# Side-chain substitutions in a minibinder against profilin

An arginine stands on a strand of profilin, a positive charge beside an isoleucine and a tyrosine. Nearby runs a helix that begins with hydrophobic residues and continues with charged ones. This surface of the actin-binding protein is our target.

Here is the profilin sequence: MNQIQVLLHTALIDSGHIEKCGLLIRDTSEIKTTSVGYKLEQSDVDTLVNAFNQPTALRKKGLYFNEVYYTCIRADNESIYAKENNRGLILIKTKVYILFGTFNDRMNPAIAIEAIEKLGDYFKAKEQQ

And here is the starting minibinder, 80 residues long: MKYVDLRTQRRELRRFARAYREIRREVERGALTERQHARLERMSDAALGLFWDTGNDRAYRAYRQFRRLDRIHERKKAAQ

A model of the two together, with the target as the first chain:
Amino acid sequence: MNQIQVLLHTALIDSGHIEKCGLLIRDTSEIKTTSVGYKLEQSDVDTLVNAFNQPTALRKKGLYFNEVYYTCIRADNESIYAKENNRGLILIKTKVYILFGTFNDRMNPAIAIEAIEKLGDYFKAKEQQ
Amino acid sequence: MKYVDLRTQRRELRRFARAYREIRREVERGALTERQHARLERMSDAALGLFWDTGNDRAYRAYRQFRRLDRIHERKKAAQ
């Protein structure tokens, strides 16, 4: 497990409130890393990276990601909050990355979202150095 | 999105606004006590929950305000 994958686990997966997560490179639409055992398809990567480039479509149509249709409940230049019933998909944009995480109906949205936002803040702070 | 009527949403937003002002004054005096911090956590969770249930952007902003107070608390606690 590389250092960034360890960070995803300690910050997100180990909370018990993030099901799957990953870090994507904005400029190239490449996977930097994902949580262990998560096979993220390139079409899903492209969907997440492009979400911030098409905000009108995002707000109107939502996101089709990992065979789930998510409705956008909030989006700005740096974050997207989307849900399908009690499942959640959260995206954070940084200078270099798209950080994302999912949570299911057995998980607490407040804990999940706080964890993702804190990790996003960590990457943003690293990028300022 | 869970239905929460507008009267309930407005009541919760007023509750969040009052709690924010009270807790801000408390944290300005120093790190929060355990009881005060538990209240901050409950208010933060409630605001995020209302946002998640309804999409109400004012609830999201209230959540962000409570998170800001918690960061101040943690800095003051670490300095003790």

Every structure here is computed, as is every verdict on whether binding strengthens, weakens or holds; nothing is measured. Each round alters the best binder so far, which we call the parent.

## Round 1: D57Q

We begin on binder helix 3 with D57Q, and predicted binding is far weaker. The aspartate forms a salt bridge with that strand arginine, profilin's R74. With neutral glutamine, the complex cannot be modelled reliably, which suggests that the charge helps position the binder.

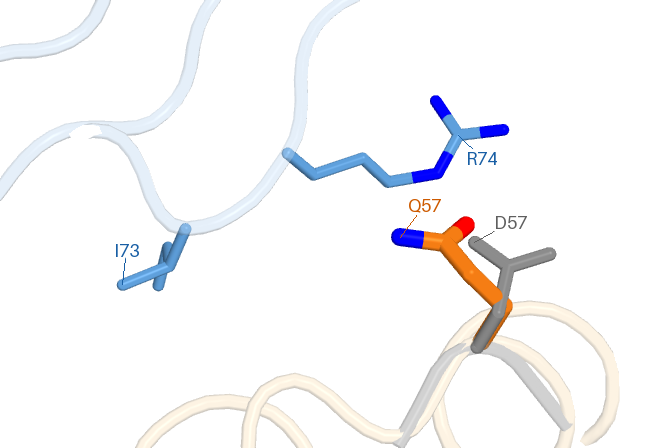
D57Q is laid onto the parent's pose, with the old side chain gray, the new one orange, and target I73 and R74 blue. Each close-up shows one of several predicted models, with close polar atoms joined by dashes; the text goes by what most predictions agree on, which may be fewer bonds.

## Round 2: Y60W

One turn along, Y60W scores about level with the parent, which we keep. Tryptophan lies against target R74 and Y81 as tyrosine does, but gives up the hydrogen bond to Y81. The aromatic packing seems to matter more than that bond.

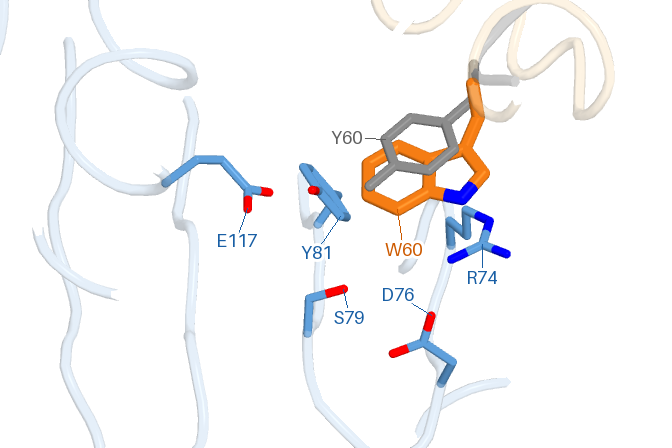
Y60W is shown with target R74, D76, S79 and Y81.

## Round 3: R67E

Further down helix 3, R67E is computed to be unfavorable. The arginine touches and pairs with target E114. Glutamate puts a negative charge beside that same acid, probably turning attraction into repulsion.

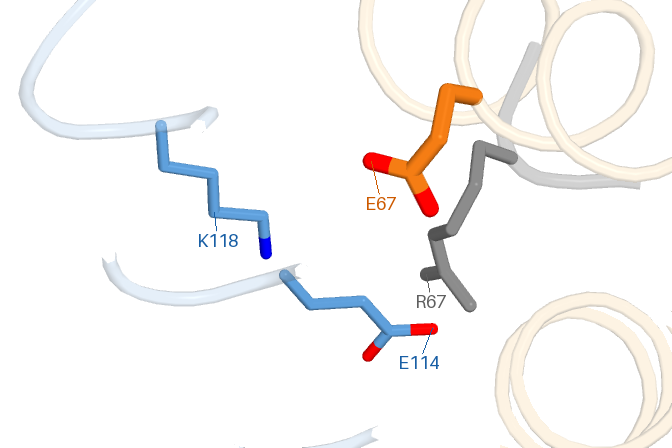
R67E appears with target E114 and K118.

## Round 4: M1F and Y60R

Now M1F, in the binder's opening loop, comes with Y60R, and predicted affinity falls steeply. In the parent, M1 touches target I73, while Y60 rests on target R74 and Y81. The variant has no dependable placement. An arginine might repel R74, but we cannot separate the two substitutions.

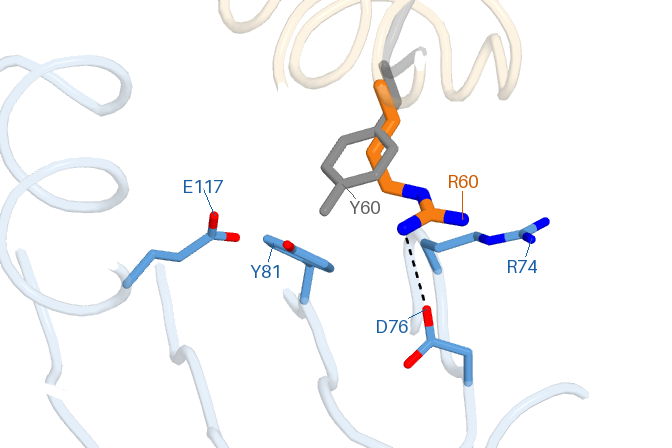
Y60R is drawn with target R74, D76 and Y81.

## Round 5: D57P

D57P scores far below the parent. Again the partner for target R74 is removed, and again no convincing complex emerges. Proline may also disturb the helix, though the missing charge is what it shares with glutamine.

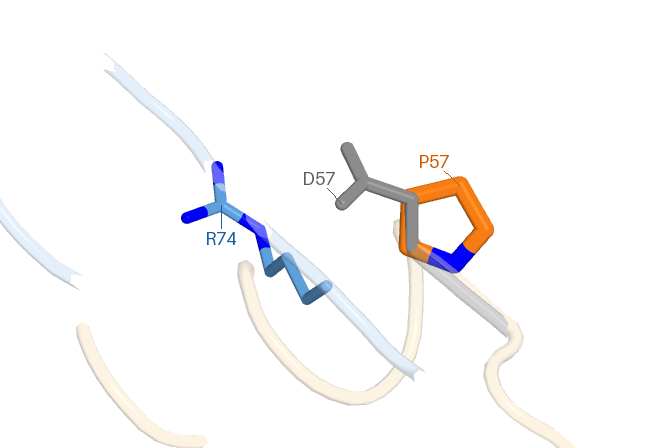
D57P is laid onto the parent's pose beside target R74.

## Round 6: F51Y

On helix 2 we try F51Y, and predicted binding is stronger, so this becomes the parent. The ring stays against target I73 and Y81 but leaves R74, and binder W52 loses touch with target I90. These contacts do not explain the gain.

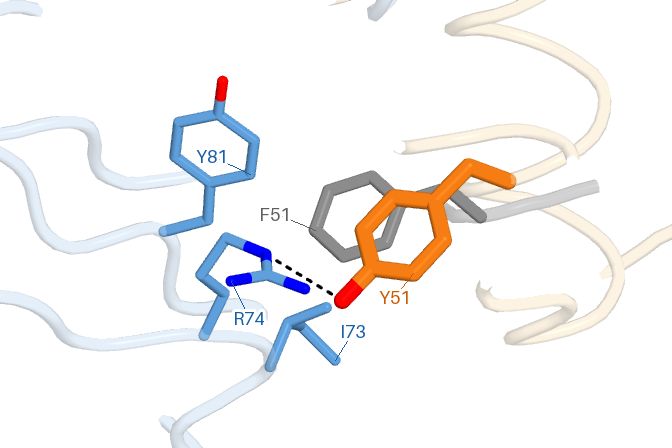
F51Y is shown with target I73, R74 and Y81.

## Round 7: Y63F

Back on helix 3, Y63F is computed to be strongly unfavorable. Tyrosine packs against and hydrogen-bonds to target E117, whereas phenylalanine only grazes E117 and Y81. Binder W52 also loses its backbone hydrogen bond to target K83. In this parent, those losses apparently outweigh the contacts binder R67 gains with target E114 and K118.

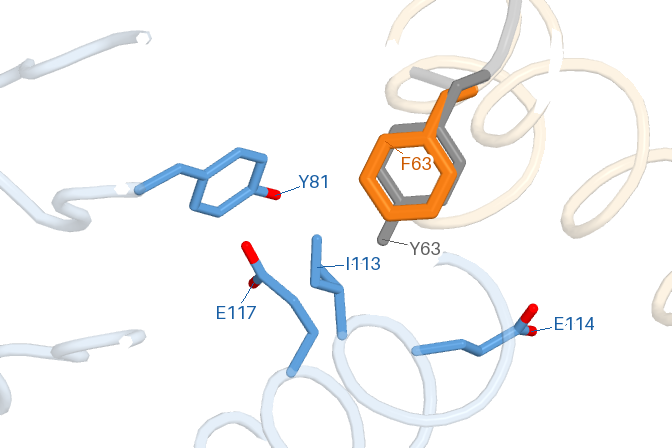
Y63F appears with target Y81, I113, E114 and E117.

## Round 8: D45R

With D45R on helix 2, predicted affinity rises sharply, and we carry it forward. The aspartate sits close to another acid, target E114. Arginine forms a salt bridge there and also leans on target I111, so one substitution plausibly removes a repulsion, adds an attraction and covers hydrophobic surface.

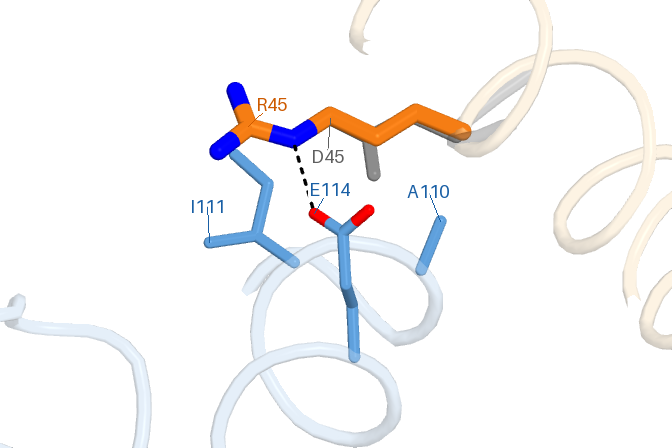
D45R is drawn with target A110, I111 and E114.

## Round 9: Y60Q

Y60Q makes predicted binding much weaker. In this parent, the tyrosine hydrogen-bonds to target R74 and lies against both R74 and Y81. Glutamine keeps only the packing with R74, and binder R64 now sits near that like charge. Since tryptophan was tolerated, the position appears to need a ring.

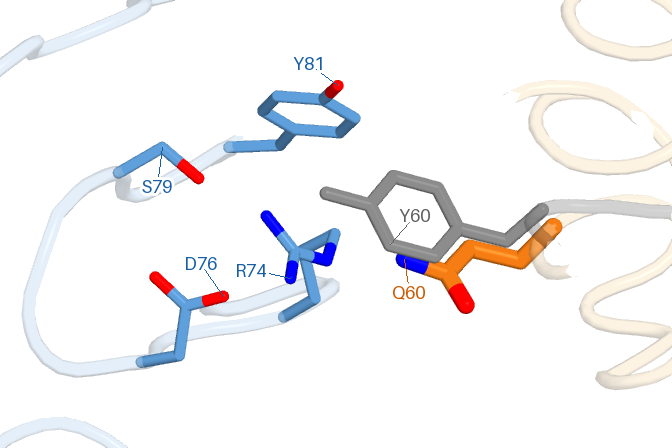
Y60Q is shown with target R74, D76, S79 and Y81.

## Round 10: L48V

L48V, on helix 2, scores above the parent and replaces it. Both side chains touch target A110 and I113. Meanwhile binder R45 gains packing against target E114, and binder D70 loses its salt bridge to target K118. Perhaps the smaller valine lets its neighbors settle, but its own contacts show no cause.

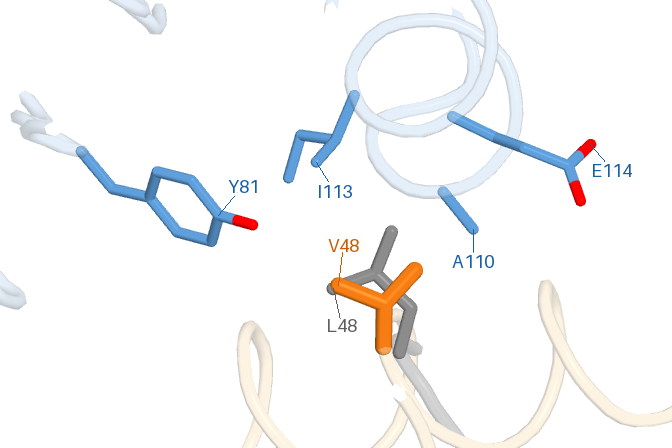
L48V appears with target A110, I113 and E114.

## Round 11: E41Y and Y63W

We pair E41Y on helix 2 with Y63W, and predicted affinity falls. Position 41 escapes the like charge of target E114, but its salt bridge to target K118 becomes a hydrogen bond. Tryptophan spreads over target Y81, I113 and E117, without the hydrogen bond to E117. Either substitution could be responsible.

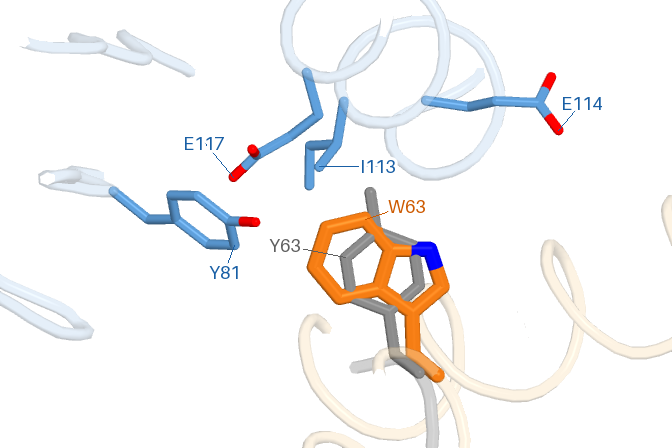
Y63W is drawn with target Y81, I113, E114 and E117.

## Round 12: E41T and Y63F

At the same positions, E41T with Y63F is computed to be favorable, and both are carried forward. Threonine just brushes target E114, removing a like-charge pairing along with the bridge to target K118. Phenylalanine rests against target E114 and E117, while binder R67 and D70 gain salt bridges to target E114 and K118, respectively.

Recall that Y63F alone scored far below an earlier parent. Its effect may depend on its neighbors, or E41T may outweigh its cost; this round cannot tell us which.

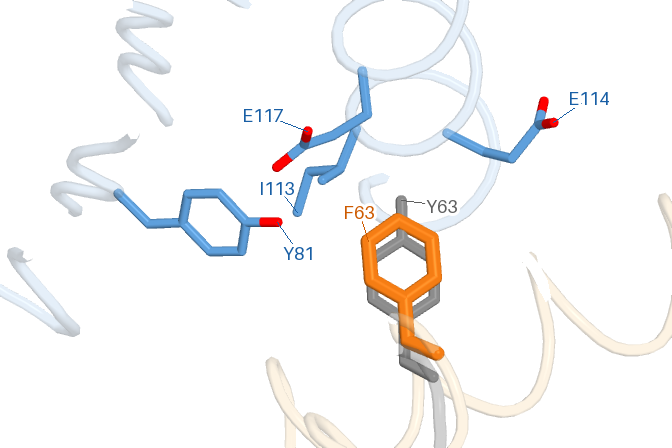
Y63F is shown with target Y81, I113, E114 and E117.

## Round 13: R45L and F63I

Together, R45L and F63I score far below the parent. Leucine preserves the packing against target A110, I111 and E114, but cannot form the salt bridge. Isoleucine leaves target E114 and E117 and hardly reaches Y81. The lost charge and the lost ring are both plausible causes.

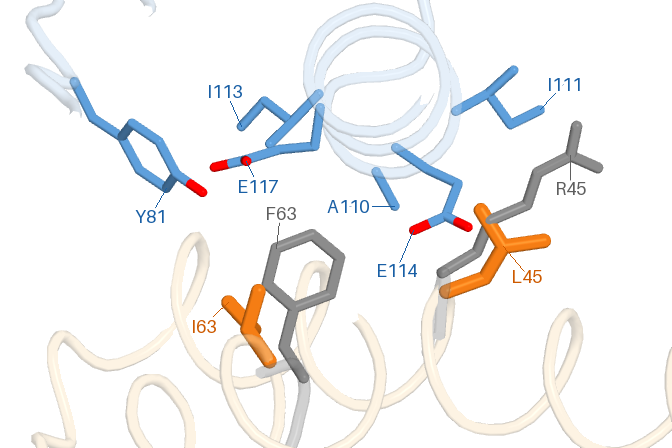
R45L and F63I appear with target Y81, A110, I111, E114 and E117.

## Round 14: R71N

Late in helix 3, R71N leaves predicted binding essentially unchanged, and the parent stays. Asparagine still touches target D121, with a hydrogen bond in place of the salt bridge. A charge seems dispensable here.

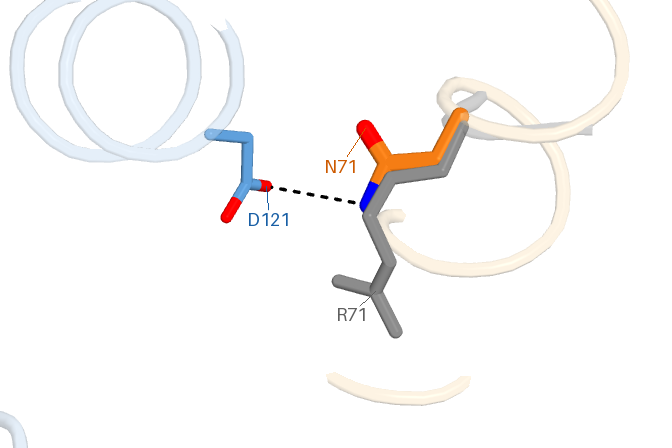
R71N is drawn beside target D121.

## Round 15: E74P

A turn later, the binder substitution E74P is computed to be unfavorable. Glutamate pairs with target K118, while proline makes no lasting contact, and binder D70 loses its bridge to K118 too. Proline lacks the backbone NH that a helix uses, so distortion may add to the lost charge.

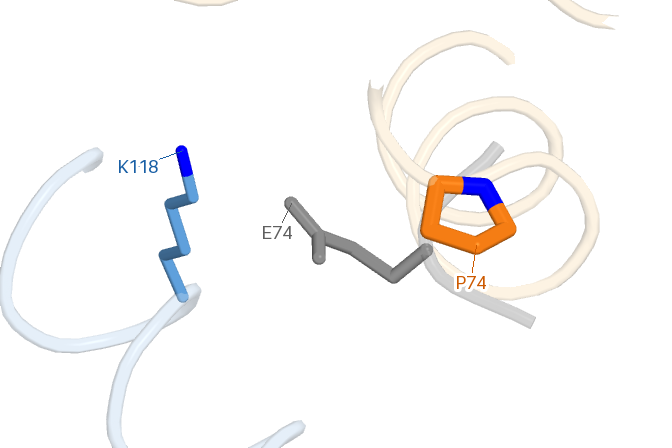
E74P is shown with target K118.

## Round 16: R67D

With R67D, predicted affinity falls a long way. The arginine now bridges target E114 and D121 and lies against K118. Aspartate gives all that up and sits near D121, acid beside acid. As with glutamate earlier, a negative charge seems ill suited to this position.

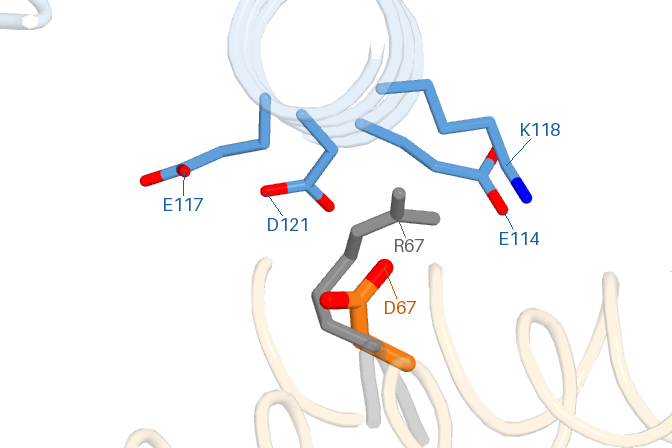
R67D appears with target E114, E117, K118 and D121.

## Round 17: R71K

R71K scores on a par with the parent, so arginine remains. Lysine touches target D121 without a salt bridge. That agrees with the asparagine result: this bridge probably contributes little.

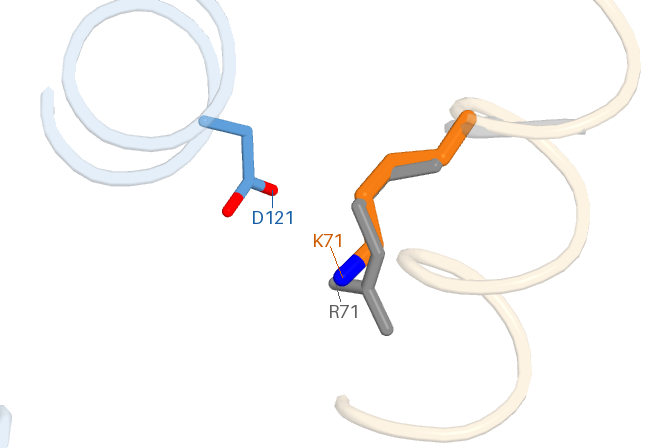
R71K is drawn beside target D121.

## Round 18: W52Y

On helix 2, W52Y is computed to be roughly neutral, and we retain tryptophan. Both rings nestle against target K83, F103, P109 and I113. Tyrosine loses target G88 and the backbone hydrogen bond to K83, but picks up I73. Either aromatic residue appears to cover this patch adequately.

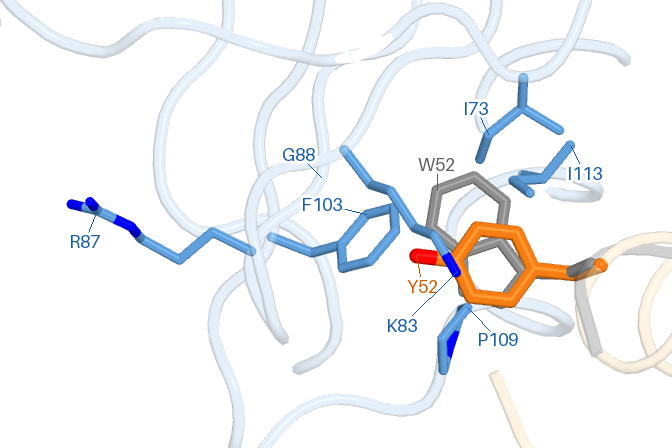
W52Y is shown with target I73, K83, G88, F103, P109 and I113.

## The design with E41T, D45R, L48V, F51Y and Y63F

The best design overall comes from round 12. Its interface is modelled with confidence, and its predicted binding is far stronger than that of the start.

Here is its sequence: MKYVDLRTQRRELRRFARAYREIRREVERGALTERQHARLTRMSRAAVGLYWDTGNDRAYRAFRQFRRLDRIHERKKAAQ

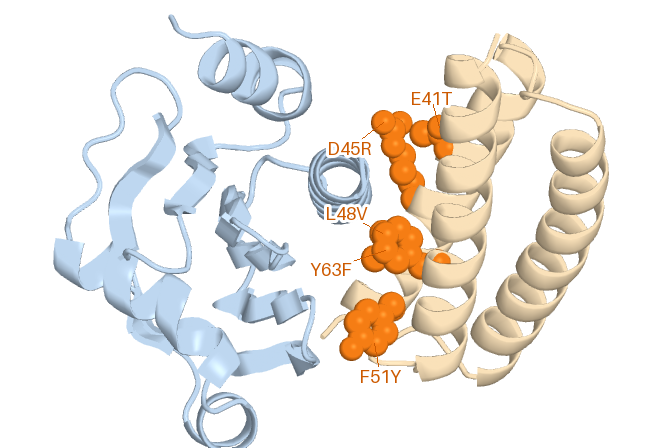
The whole final complex shows profilin in pale blue and the binder in pale orange, with side chains that differ from the start as orange spheres.

## What profilin wants from a binder

Over the target's strands and the start of its helix, the predictions favor aromatic and hydrophobic side chains. That means tyrosine at binder position 51, against target I73 and Y81, and tryptophan or tyrosine at 52, against target F103, P109 and I113. Either ring also serves at 60, against target R74 and Y81. At 48, valine is preferred to leucine.

Around that core, they favor complementary charges: binder D57 for target R74, as modelled in the starting design, binder R45 and R67 for target E114, and probably binder E74 for target K118. Binder position 71 accepts arginine, lysine or asparagine. Positions 41 and 63 are best treated together, since phenylalanine at 63 is favored only in the variant that also has threonine at 41.

The predictions argue against acids at binder positions 45 and 67, against glutamine at 57 or 60, and against proline at 57 or 74.